The site on R-spondin-2 posed a problem of mixed chemistry: exposed aromatic and methionine side chains lay among acidic and basic ones, so a binder had to cover nonpolar surface while accommodating charges of both signs. The starting design was a helical minibinder of 68 residues. All structures and binding effects were predicted from computer models of the interface, and none was measured.

Target sequence: EVVPHNCTLVSVSVGWLDYCSSCVRCSGDNGCSTCQKKLFLLIWREGIRQYGACVHSCPPGYFGVRGQEVNRCTKCKTSYCETCFSKDFCMRCKEGFYLFKGKCLISCPEGTAPDQQQRECFEEWGVSLWSEWSRCSRKRQTCGYKWGTESRTRQVMKAPVEEKLPCPVLTESRKCRMKKRCPG

Starting binder sequence: RRRERERQYRDLYEYFREQMERLREMAREVGGDEEGLEEIRREVERNKRQKKDVVEFLDEKEKEERRQ

Predicted starting complex, target first:
Amino acid sequence: EVVPHNCTLVSVSVGWLDYCSSCVRCSGDNGCSTCQKKLFLLIWREGIRQYGACVHSCPPGYFGVRGQEVNRCTKCKTSYCETCFSKDFCMRCKEGFYLFKGKCLISCPEGTAPDQQQRECFEEWGVSLWSEWSRCSRKRQTCGYKWGTESRTRQVMKAPVEEKLPCPVLTESRKCRMKKRCPG
Amino acid sequence: RRRERERQYRDLYEYFREQMERLREMAREVGGDEEGLEEIRREVERNKRQKKDVVEFLDEKEKEERRQ
């Protein structure tokens, strides 16, 4: 920690030279107005005064825009967004919301499920309805035994891009009661 | 405008390049910890999916602007 030594008692509550760090044009009244190349100019208001500072990465609620001459932090406009790529495309949502294709939703669309840790919707495996149960059979006969086996299948209709869940069961078998006596 | 769209694509590539560099650094810090490496692999895949989503968003915006 460095204590200022009698030169100027400028706003020490914000830290010495924070507003002017890496700044090309700075003033005591409004902080930075022009940053060094590769840094982003962050502008905000406190009351009636506008302030500027230079940052390496924009804070939550802002995204960086790289211009020809100057880089600037610009506010996100997407509701419930913590971090955005652009004003209308979100990359990470606030707590309680889930990211889906650049938007923050309170609940995920059909075919997707919420991932609370990542705050995003992930695609689920899409499967068909189960087929009807096969005829109860044993040793390729549908009669002549007390018990047999019946099975049913379903197909994958949609596979997720990311493998967050294992492939669902596609075949199911169970014991079933057969006609004990064959016709005829 | 054409200039704004070019800027957005440049910002897209720079953003994801920075994310990939951060993930590489994390992988070096984890070393040989297989659980840590697997978590980072998942983040890489998530990062690729997000990049694809943003590219699709920008492509749709460009097509919309050309129609007008």
């Amino acid at each position: 920690e460095v204590v200022p030594h009698n030169c100027t008692l400028v706003s020490v509550s914000v830290g010495w030279l924070d507003y002017c760090s890496s700044c090309v044009r700075c003033s005591g009244d409004n902080g930075c107005s022009t940053c060094q190349k590769k840094l982003f100019l962050l502008i905000w208001r406190e009351g009636i005064r506008q302030y500027g500072a230079c940052v390496h990465s924009c804070p939550p609620g802002y995204f960086g825009v790289r211009g020809q001459e100057v880089n600037r932090c610009t506010k996100c406009k997407t509701s419930y967004c913590e971090t955005c790529f652009s004003k209308d495309f979100c990359m990470r949502c606030k707590e309680g919301f889930y990211l889906f294709k650049g938007k923050c939703l309170i609940s995920c669309p059909e075919g997707t499920a919420p991932d609370q840790q990542q705050r995003e919707c992930f695609e689920e495996w899409g499967v068909s309805l189960w087929s009807e149960w096969s005829r109860c059979s044993r040793k390729r006969q549908t009669c002549g035994y007390k018990w047999g086996t019946e099975s049913r299948t379903r197909q994958v209709m949609k596979a997720p891009v990311e493998e967050k869940l294992p492939c669902p069961v596609l075949t199911e078998s169970r014991k079933c009661r057969m006609k004990k006596r064959c016709p005829g | 405008r054409r200039r704004e769209r070019e800027r957005q694509y440049r910002d897209l590539y720079e953003y994801f390049r920075e994310q990939m560099e951060r993930l590489r650094e994390m992988a070096r810090e984890v070393g040989g910890d297989e659980e840590g490496l697997e978590e980072i692999r998942r983040e890489v895949e998530r990062n690729k999916r997000q990049k694809k989503d943003v590219v699709e968003f920008l492509d749709e915006k460009e097509k919309e602007e050309r129609r007008q």

In the starting model, the binder's Leu12, Phe16, Gln50, Val54 and Phe57 lay against a patch formed by the target's Phe85, Phe89 and Met91, with salt bridges around it. Each mutant was compared with the template, the best design up to that point. All mutations were in the binder, where positions 7 to 21 belonged to helix 1 and positions 42 to 61 to helix 2.

The E45D+R49S+E56D+F57L mutant was predicted to bind far less tightly than the template. No reliable pose emerged. Binder Arg49 had formed salt bridges with target Glu120 and Glu162, which serine could not replace, and Phe57 had rested on target Asp88 and Phe89. These were likelier causes than shortening two peripheral glutamates.

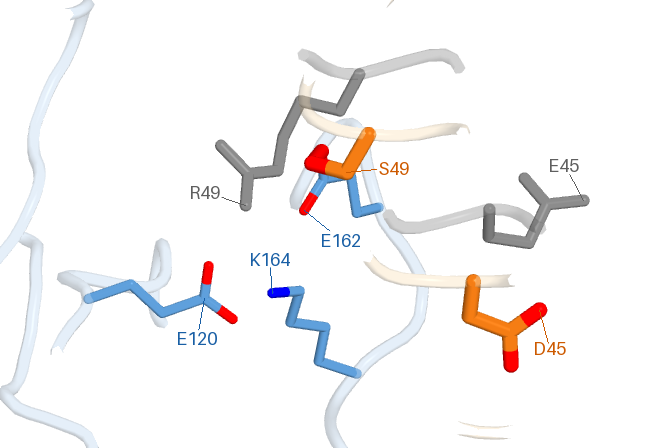
R49S and E45D near target Glu120, Glu162 and Lys164, with old side chains in gray, new ones in orange and target residues in blue. The close-ups each come from a single predicted structure, whose polar contacts are dashed; only those that persist from model to model count as bonds in the text.

R7Q+N47T was expected to leave the binder about as able to bind. Gln7 packed against target Arg66, which Arg7 had only grazed, while position 47 made no lasting contact in either form. Removing a positive charge beside an arginine was chemically reasonable but brought no evident benefit here.

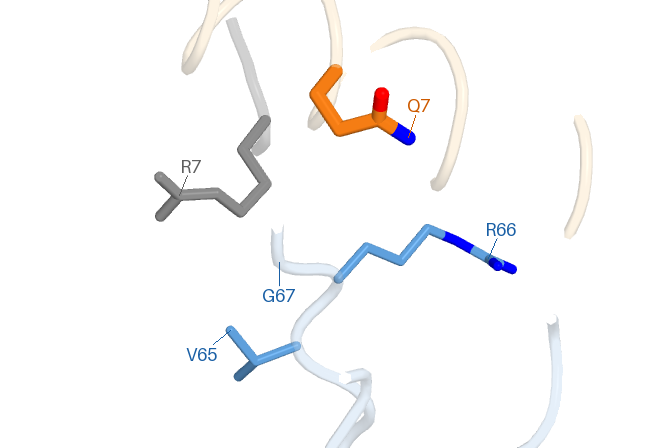
R7Q beside target Val65, Arg66 and Gly67.

After E18R+R49Q, the binder showed a loss in predicted affinity. It could not be placed with confidence. Both mutations removed salt bridge partners: the first reversed the charge facing target Arg66, and the second neutralized the charge facing target Glu120 and Glu162.

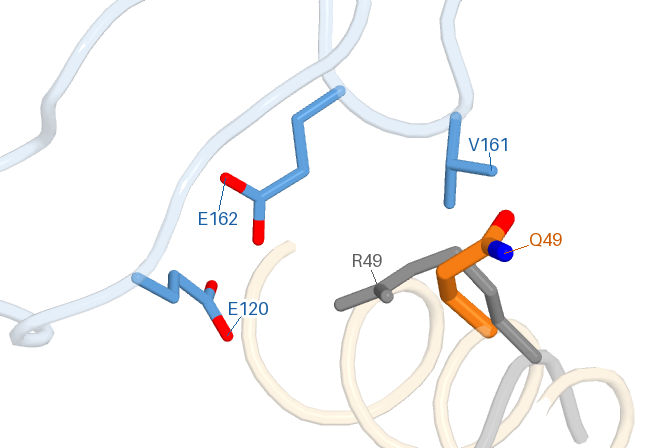
R49Q near target Glu120, Val161 and Glu162.

Taken together, D11T+F16L+R46M+F57D appeared to strongly disfavor binding in the model. The pose was uncertain. The mutations removed the charges by which Asp11 and Arg46 had paired with target Arg66 and Glu120, and shrank the side chain covering target Met91. Asp57 would also have put an acid beside target Asp88.

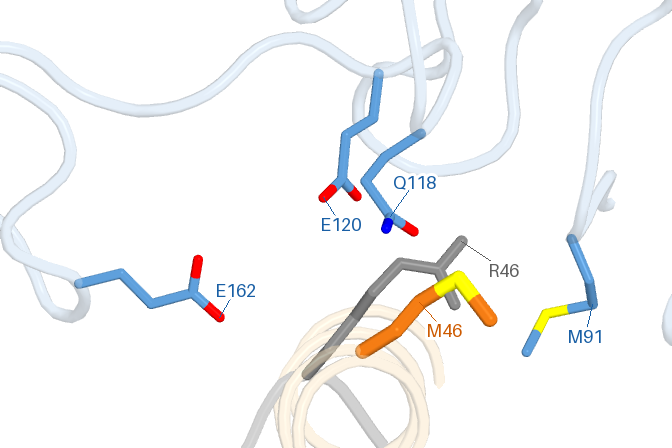
R46M among target Met91, Gln118, Glu120 and Glu162.

The L12K+F16M+F57R+L58N mutant was classified as strongly affinity-reducing by prediction. It gave no dependable complex. Leu12 and Phe57 had covered target Phe85 and Phe89, respectively, and placing charges against those rings plausibly outweighed any attraction between Arg57 and target Asp88.

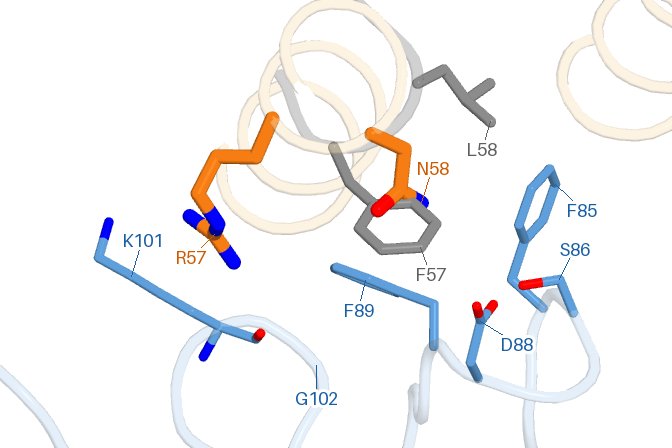
F57R and L58N, overlaid on the template's pose, near target Phe85, Asp88, Phe89 and Lys101.

The R7Q+Y15F+E18T+Q50S mutant was predicted to bind about as well as the template. Phe15 packed on target Met91, whereas Ser50 lost the packing and backbone hydrogen bond that Gln50 had made there. Gln7 again met target Arg66, but Thr18 gave up the salt bridge to it, and binder Lys61 lost its bridge to target Asp88. These interactions seemed dispensable or were offset by new packing.

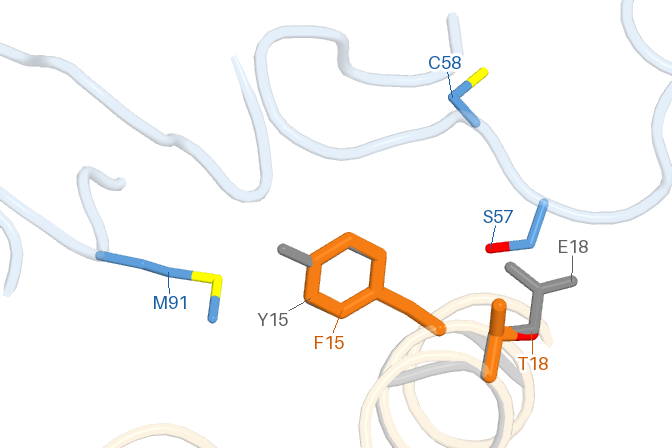
Y15F and E18T near target Ser57, Cys58 and Met91, with the template overlaid on the mutant's pose.

D11W+R49H was expected to leave binding essentially unchanged. The pose shifted: Trp11 traded the salt bridge with target Arg66 for packing across target Phe85 and Met91. His49 left the target's glutamates, hydrogen-bonding instead to the backbone of its Val127 and resting on its Leu129. Arg49 was thus replaceable in a different arrangement, perhaps because added nonpolar contact compensated.

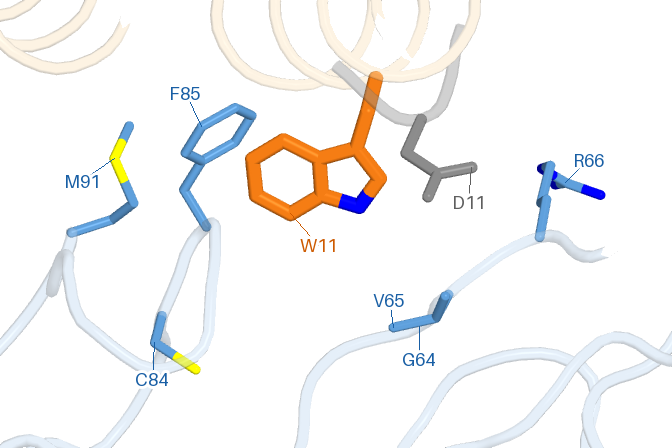
D11W near target Arg66, Phe85 and Met91.

After R46K+Q50W, predicted affinity fell. Lys46 hydrogen-bonded to target Gln118 but lacked the salt bridge to target Glu120. Trp50 reached target Met91 and Leu99 at the cost of the backbone hydrogen bond, while the binder's Phe16 left Met91 and its Lys61 left target Asp88. The bulky indole may have disturbed the fit of both helices.

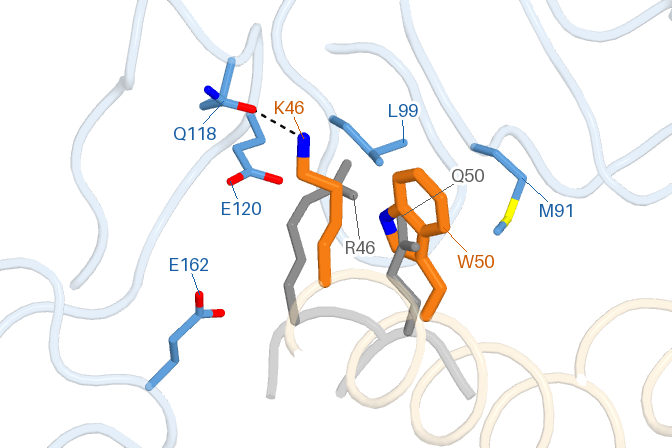
R46K and Q50W near target Met91, Leu99, Gln118 and Glu120.

As a pair, E14N+E45K appeared binding-neutral in the model. Position 14 only brushed target Arg66 before and after. Glu45 had been marginally in touch with target Glu162, and Lys45 formed no steady contact, so the seemingly suitable charge reversal yielded no salt bridge.

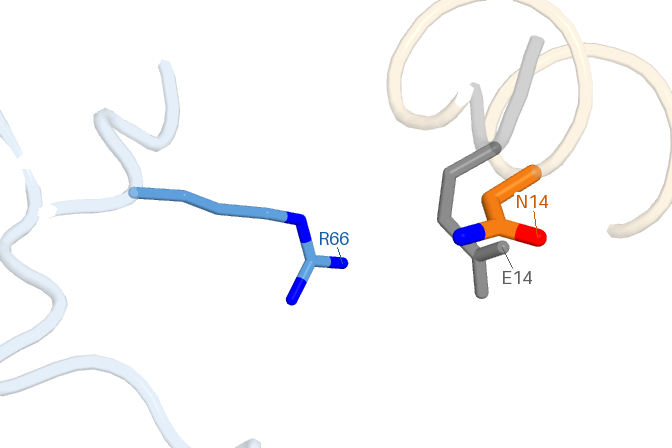
E14N beside target Arg66.

The E21A+E45G mutant was classified as affinity-neutral by prediction. Position 21 stayed clear of the target, and Gly45 only skimmed target Val161 and Glu162. Both glutamates appeared to contribute little to the interface.

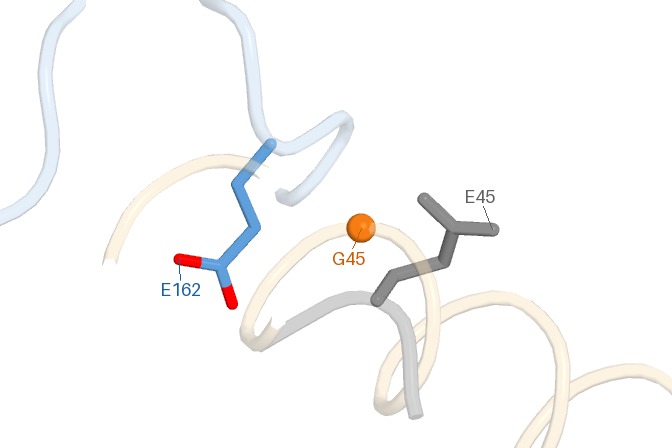
E45G beside target Glu162.

The R7Q+Q50V+K52R+F57H mutant was predicted to bind far more tightly and became the template. Val50 kept the packing on target Met91 with a compact nonpolar side chain, giving up the backbone hydrogen bond. His57 retained a ring against target Phe89 while offering a more polar edge near target Asp88. Gln7 packed on target Arg66, and Arg52 came just within reach of target Glu162.

Farther along helix 2, Glu43 gained a salt bridge with target Arg92 and Arg42 a backbone hydrogen bond with target Gln118, although Glu45 approached the like charge of target Glu162. The helix may have seated better overall. No mutation was isolated, but the earlier neutral mutants containing R7Q suggested that it was not sufficient.

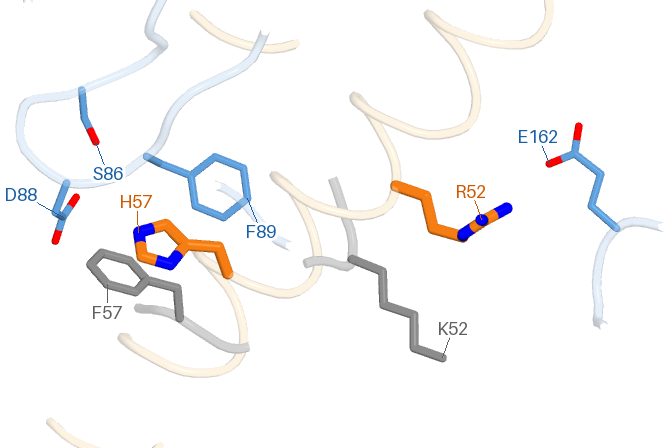
F57H and K52R near target Asp88, Phe89 and Glu162.

D11N+L12M+R42V+R49V was expected to leave the binder much less able to bind. Met12 still covered target Phe85, but Asn11 reduced the salt bridge with target Arg66 to a hydrogen bond. Val49 lost the bridges to target Glu120 and Glu162, and neither new valine hydrogen-bonded to target Gln118. Binder Glu43 also parted from target Arg92, and binder Phe16 from target Met91. Losing charge pairs on both helices without compensation was a plausible cause.

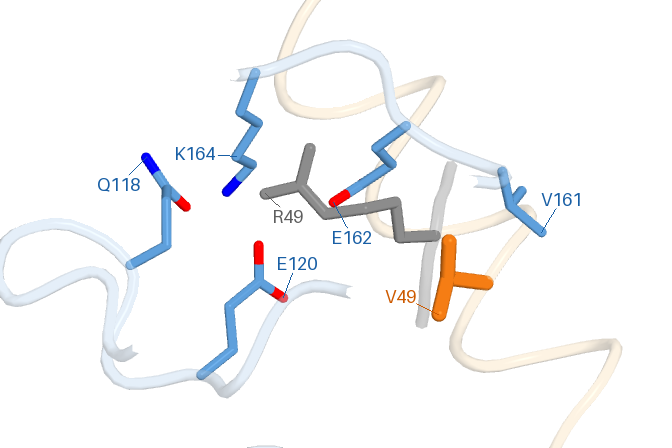
R49V near target Gln118, Glu120, Glu162 and Lys164.

After L12I+L58F, predicted affinity remained on a par with the template. Both positions packed on target Phe85 before and after, now joined by binder Tyr15 and Phe16, while Arg42 lost its hydrogen bond. This ring seemed to accept various nonpolar partners without rewarding extra coverage.

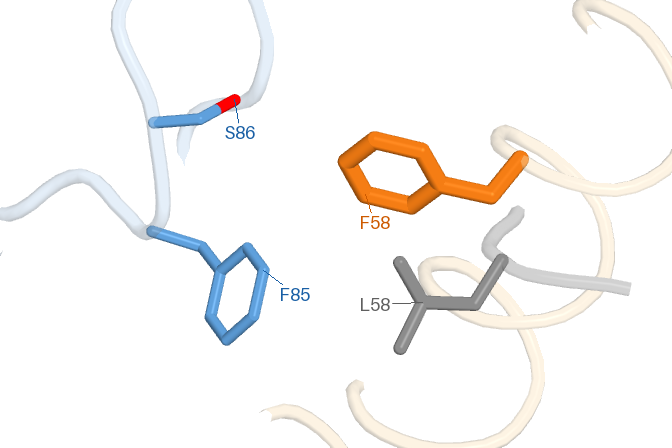
L58F beside target Phe85 and Ser86.

In combination, D11Q+E18P+V54Q+H57K appeared to strongly disfavor binding in the model. No trustworthy pose was found. Gln54 put a polar amide where valine had contacted target Phe85 and Phe89, Lys57 removed the ring against Phe89, and Gln11 removed the charge facing target Arg66. Glu18 had no steady contact in this template, but proline could have disrupted helix 1.

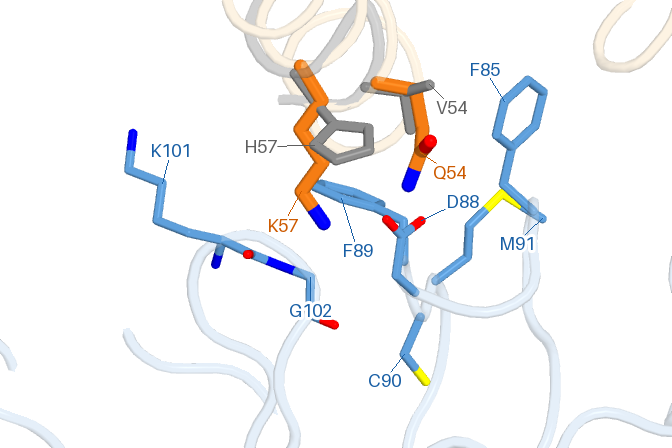
V54Q and H57K, overlaid on the template's pose, near target Phe85, Asp88, Phe89 and Met91.

The Q7R+L12M+R46F+V54L mutant was classified as affinity-neutral by prediction. Arg46 had hydrogen-bonded to the backbone of target Met91 but lay close to the like-charged target Arg92; Phe46 instead packed among the target's Arg92, Leu99, Gln118 and Glu120. Leu54 and Met12 preserved their predecessors' aromatic contacts, whereas Arg7 largely withdrew from target Arg66. Binder Phe16 left target Met91, and the hydrogen bonds to target Gln118 disappeared.

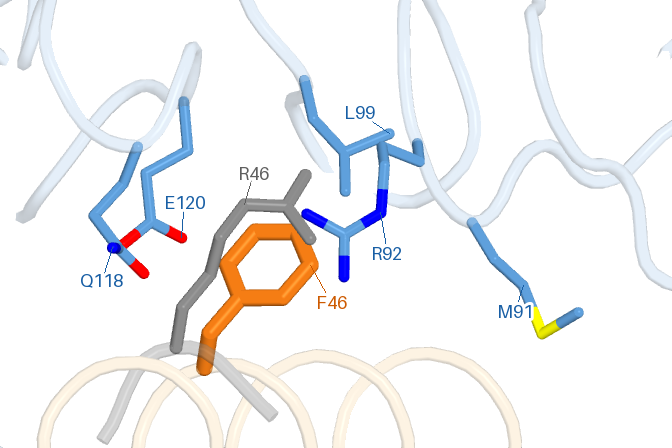
R46F among target Met91, Arg92, Leu99, Gln118 and Glu120.

The R46F+V54L mutant was predicted to bind more tightly and became the template. Phe46 again replaced a repulsive charge with packing on target Leu99 and the side chains around it, and the larger Leu54 lay on target Phe85 and Phe89. Together they apparently outweighed the loss of the Phe16 contact and the hydrogen bonds, although their shares were not separated. Comparison with the preceding mutant implied that Q7R, L12M or both had masked the benefit.

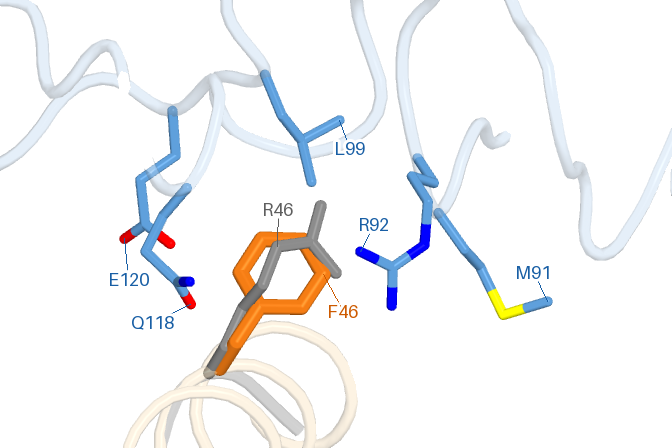
R46F beside target Met91, Arg92, Leu99, Gln118 and Glu120.

Y15R+E43I+F46Y+L54F was expected to leave the binder far less able to bind. Its placement was unresolved. Arg15 introduced a charge where tyrosine had packed on target Met91, and Ile43 removed the partner of target Arg92. The added hydroxyl at 46 and the ring at 54 might also have crowded the interface, but no single cause could be assigned.

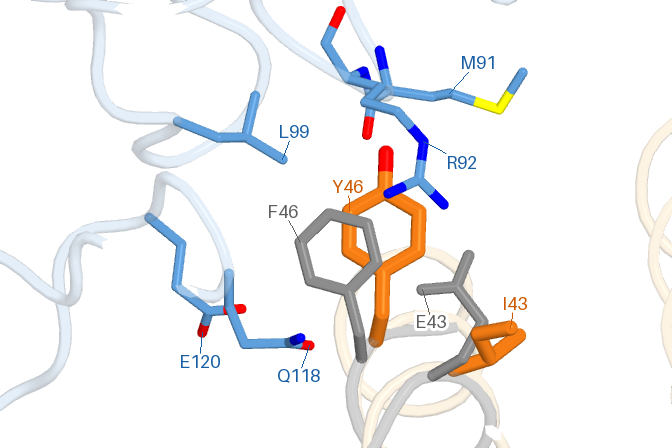
F46Y and E43I, overlaid on the template's pose, near target Arg92, Leu99, Gln118 and Glu120.

The best design overall carried R7Q+R46F+Q50V+K52R+V54L+F57H. It had a confidently modelled interface and was predicted to bind far more tightly than the starting design.

Final binder sequence: RRREREQQYRDLYEYFREQMERLREMAREVGGDEEGLEEIRREVEFNKRVKRDLVEHLDEKEKEERRQ

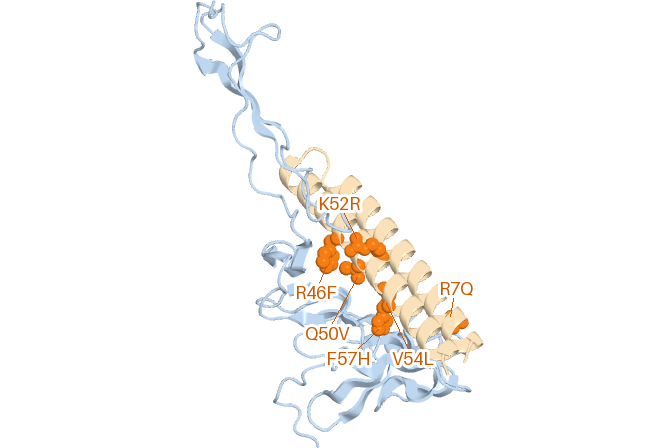
The final complex, with the target in pale blue, the binder in pale orange and side chains that differ from the start as orange spheres.

The predictions favored a nonpolar binder face over the target's Phe85, Phe89 and Met91: an aliphatic residue at 12, an aromatic one at 15, compact valine at 50 and leucine at 54. At 57 they favored histidine, which in the final model both packed on target Phe89 and hydrogen-bonded to target Asp88. Phenylalanine suited position 46, between target Leu99 and Arg92, and glutamine suited position 7, beside target Arg66.

Around this face, the favored design matched the target's charges. Binder Asp11 paired with Arg66, Glu43 with Arg92, Arg49 with Glu120 and Glu162, Arg52 with Glu162, Asp53 and Glu56 with Lys101, and Lys61 with Asp88. Positions 14, 21, 45 and 47 appeared tolerant. The changes to avoid, all inferred from mutants with several mutations, were charged or polar replacements at 12, 15 and 54, loss of the ring at 57, large aromatics at 50 or 54, proline within helix 1, and removal of Arg49 without compensating contacts.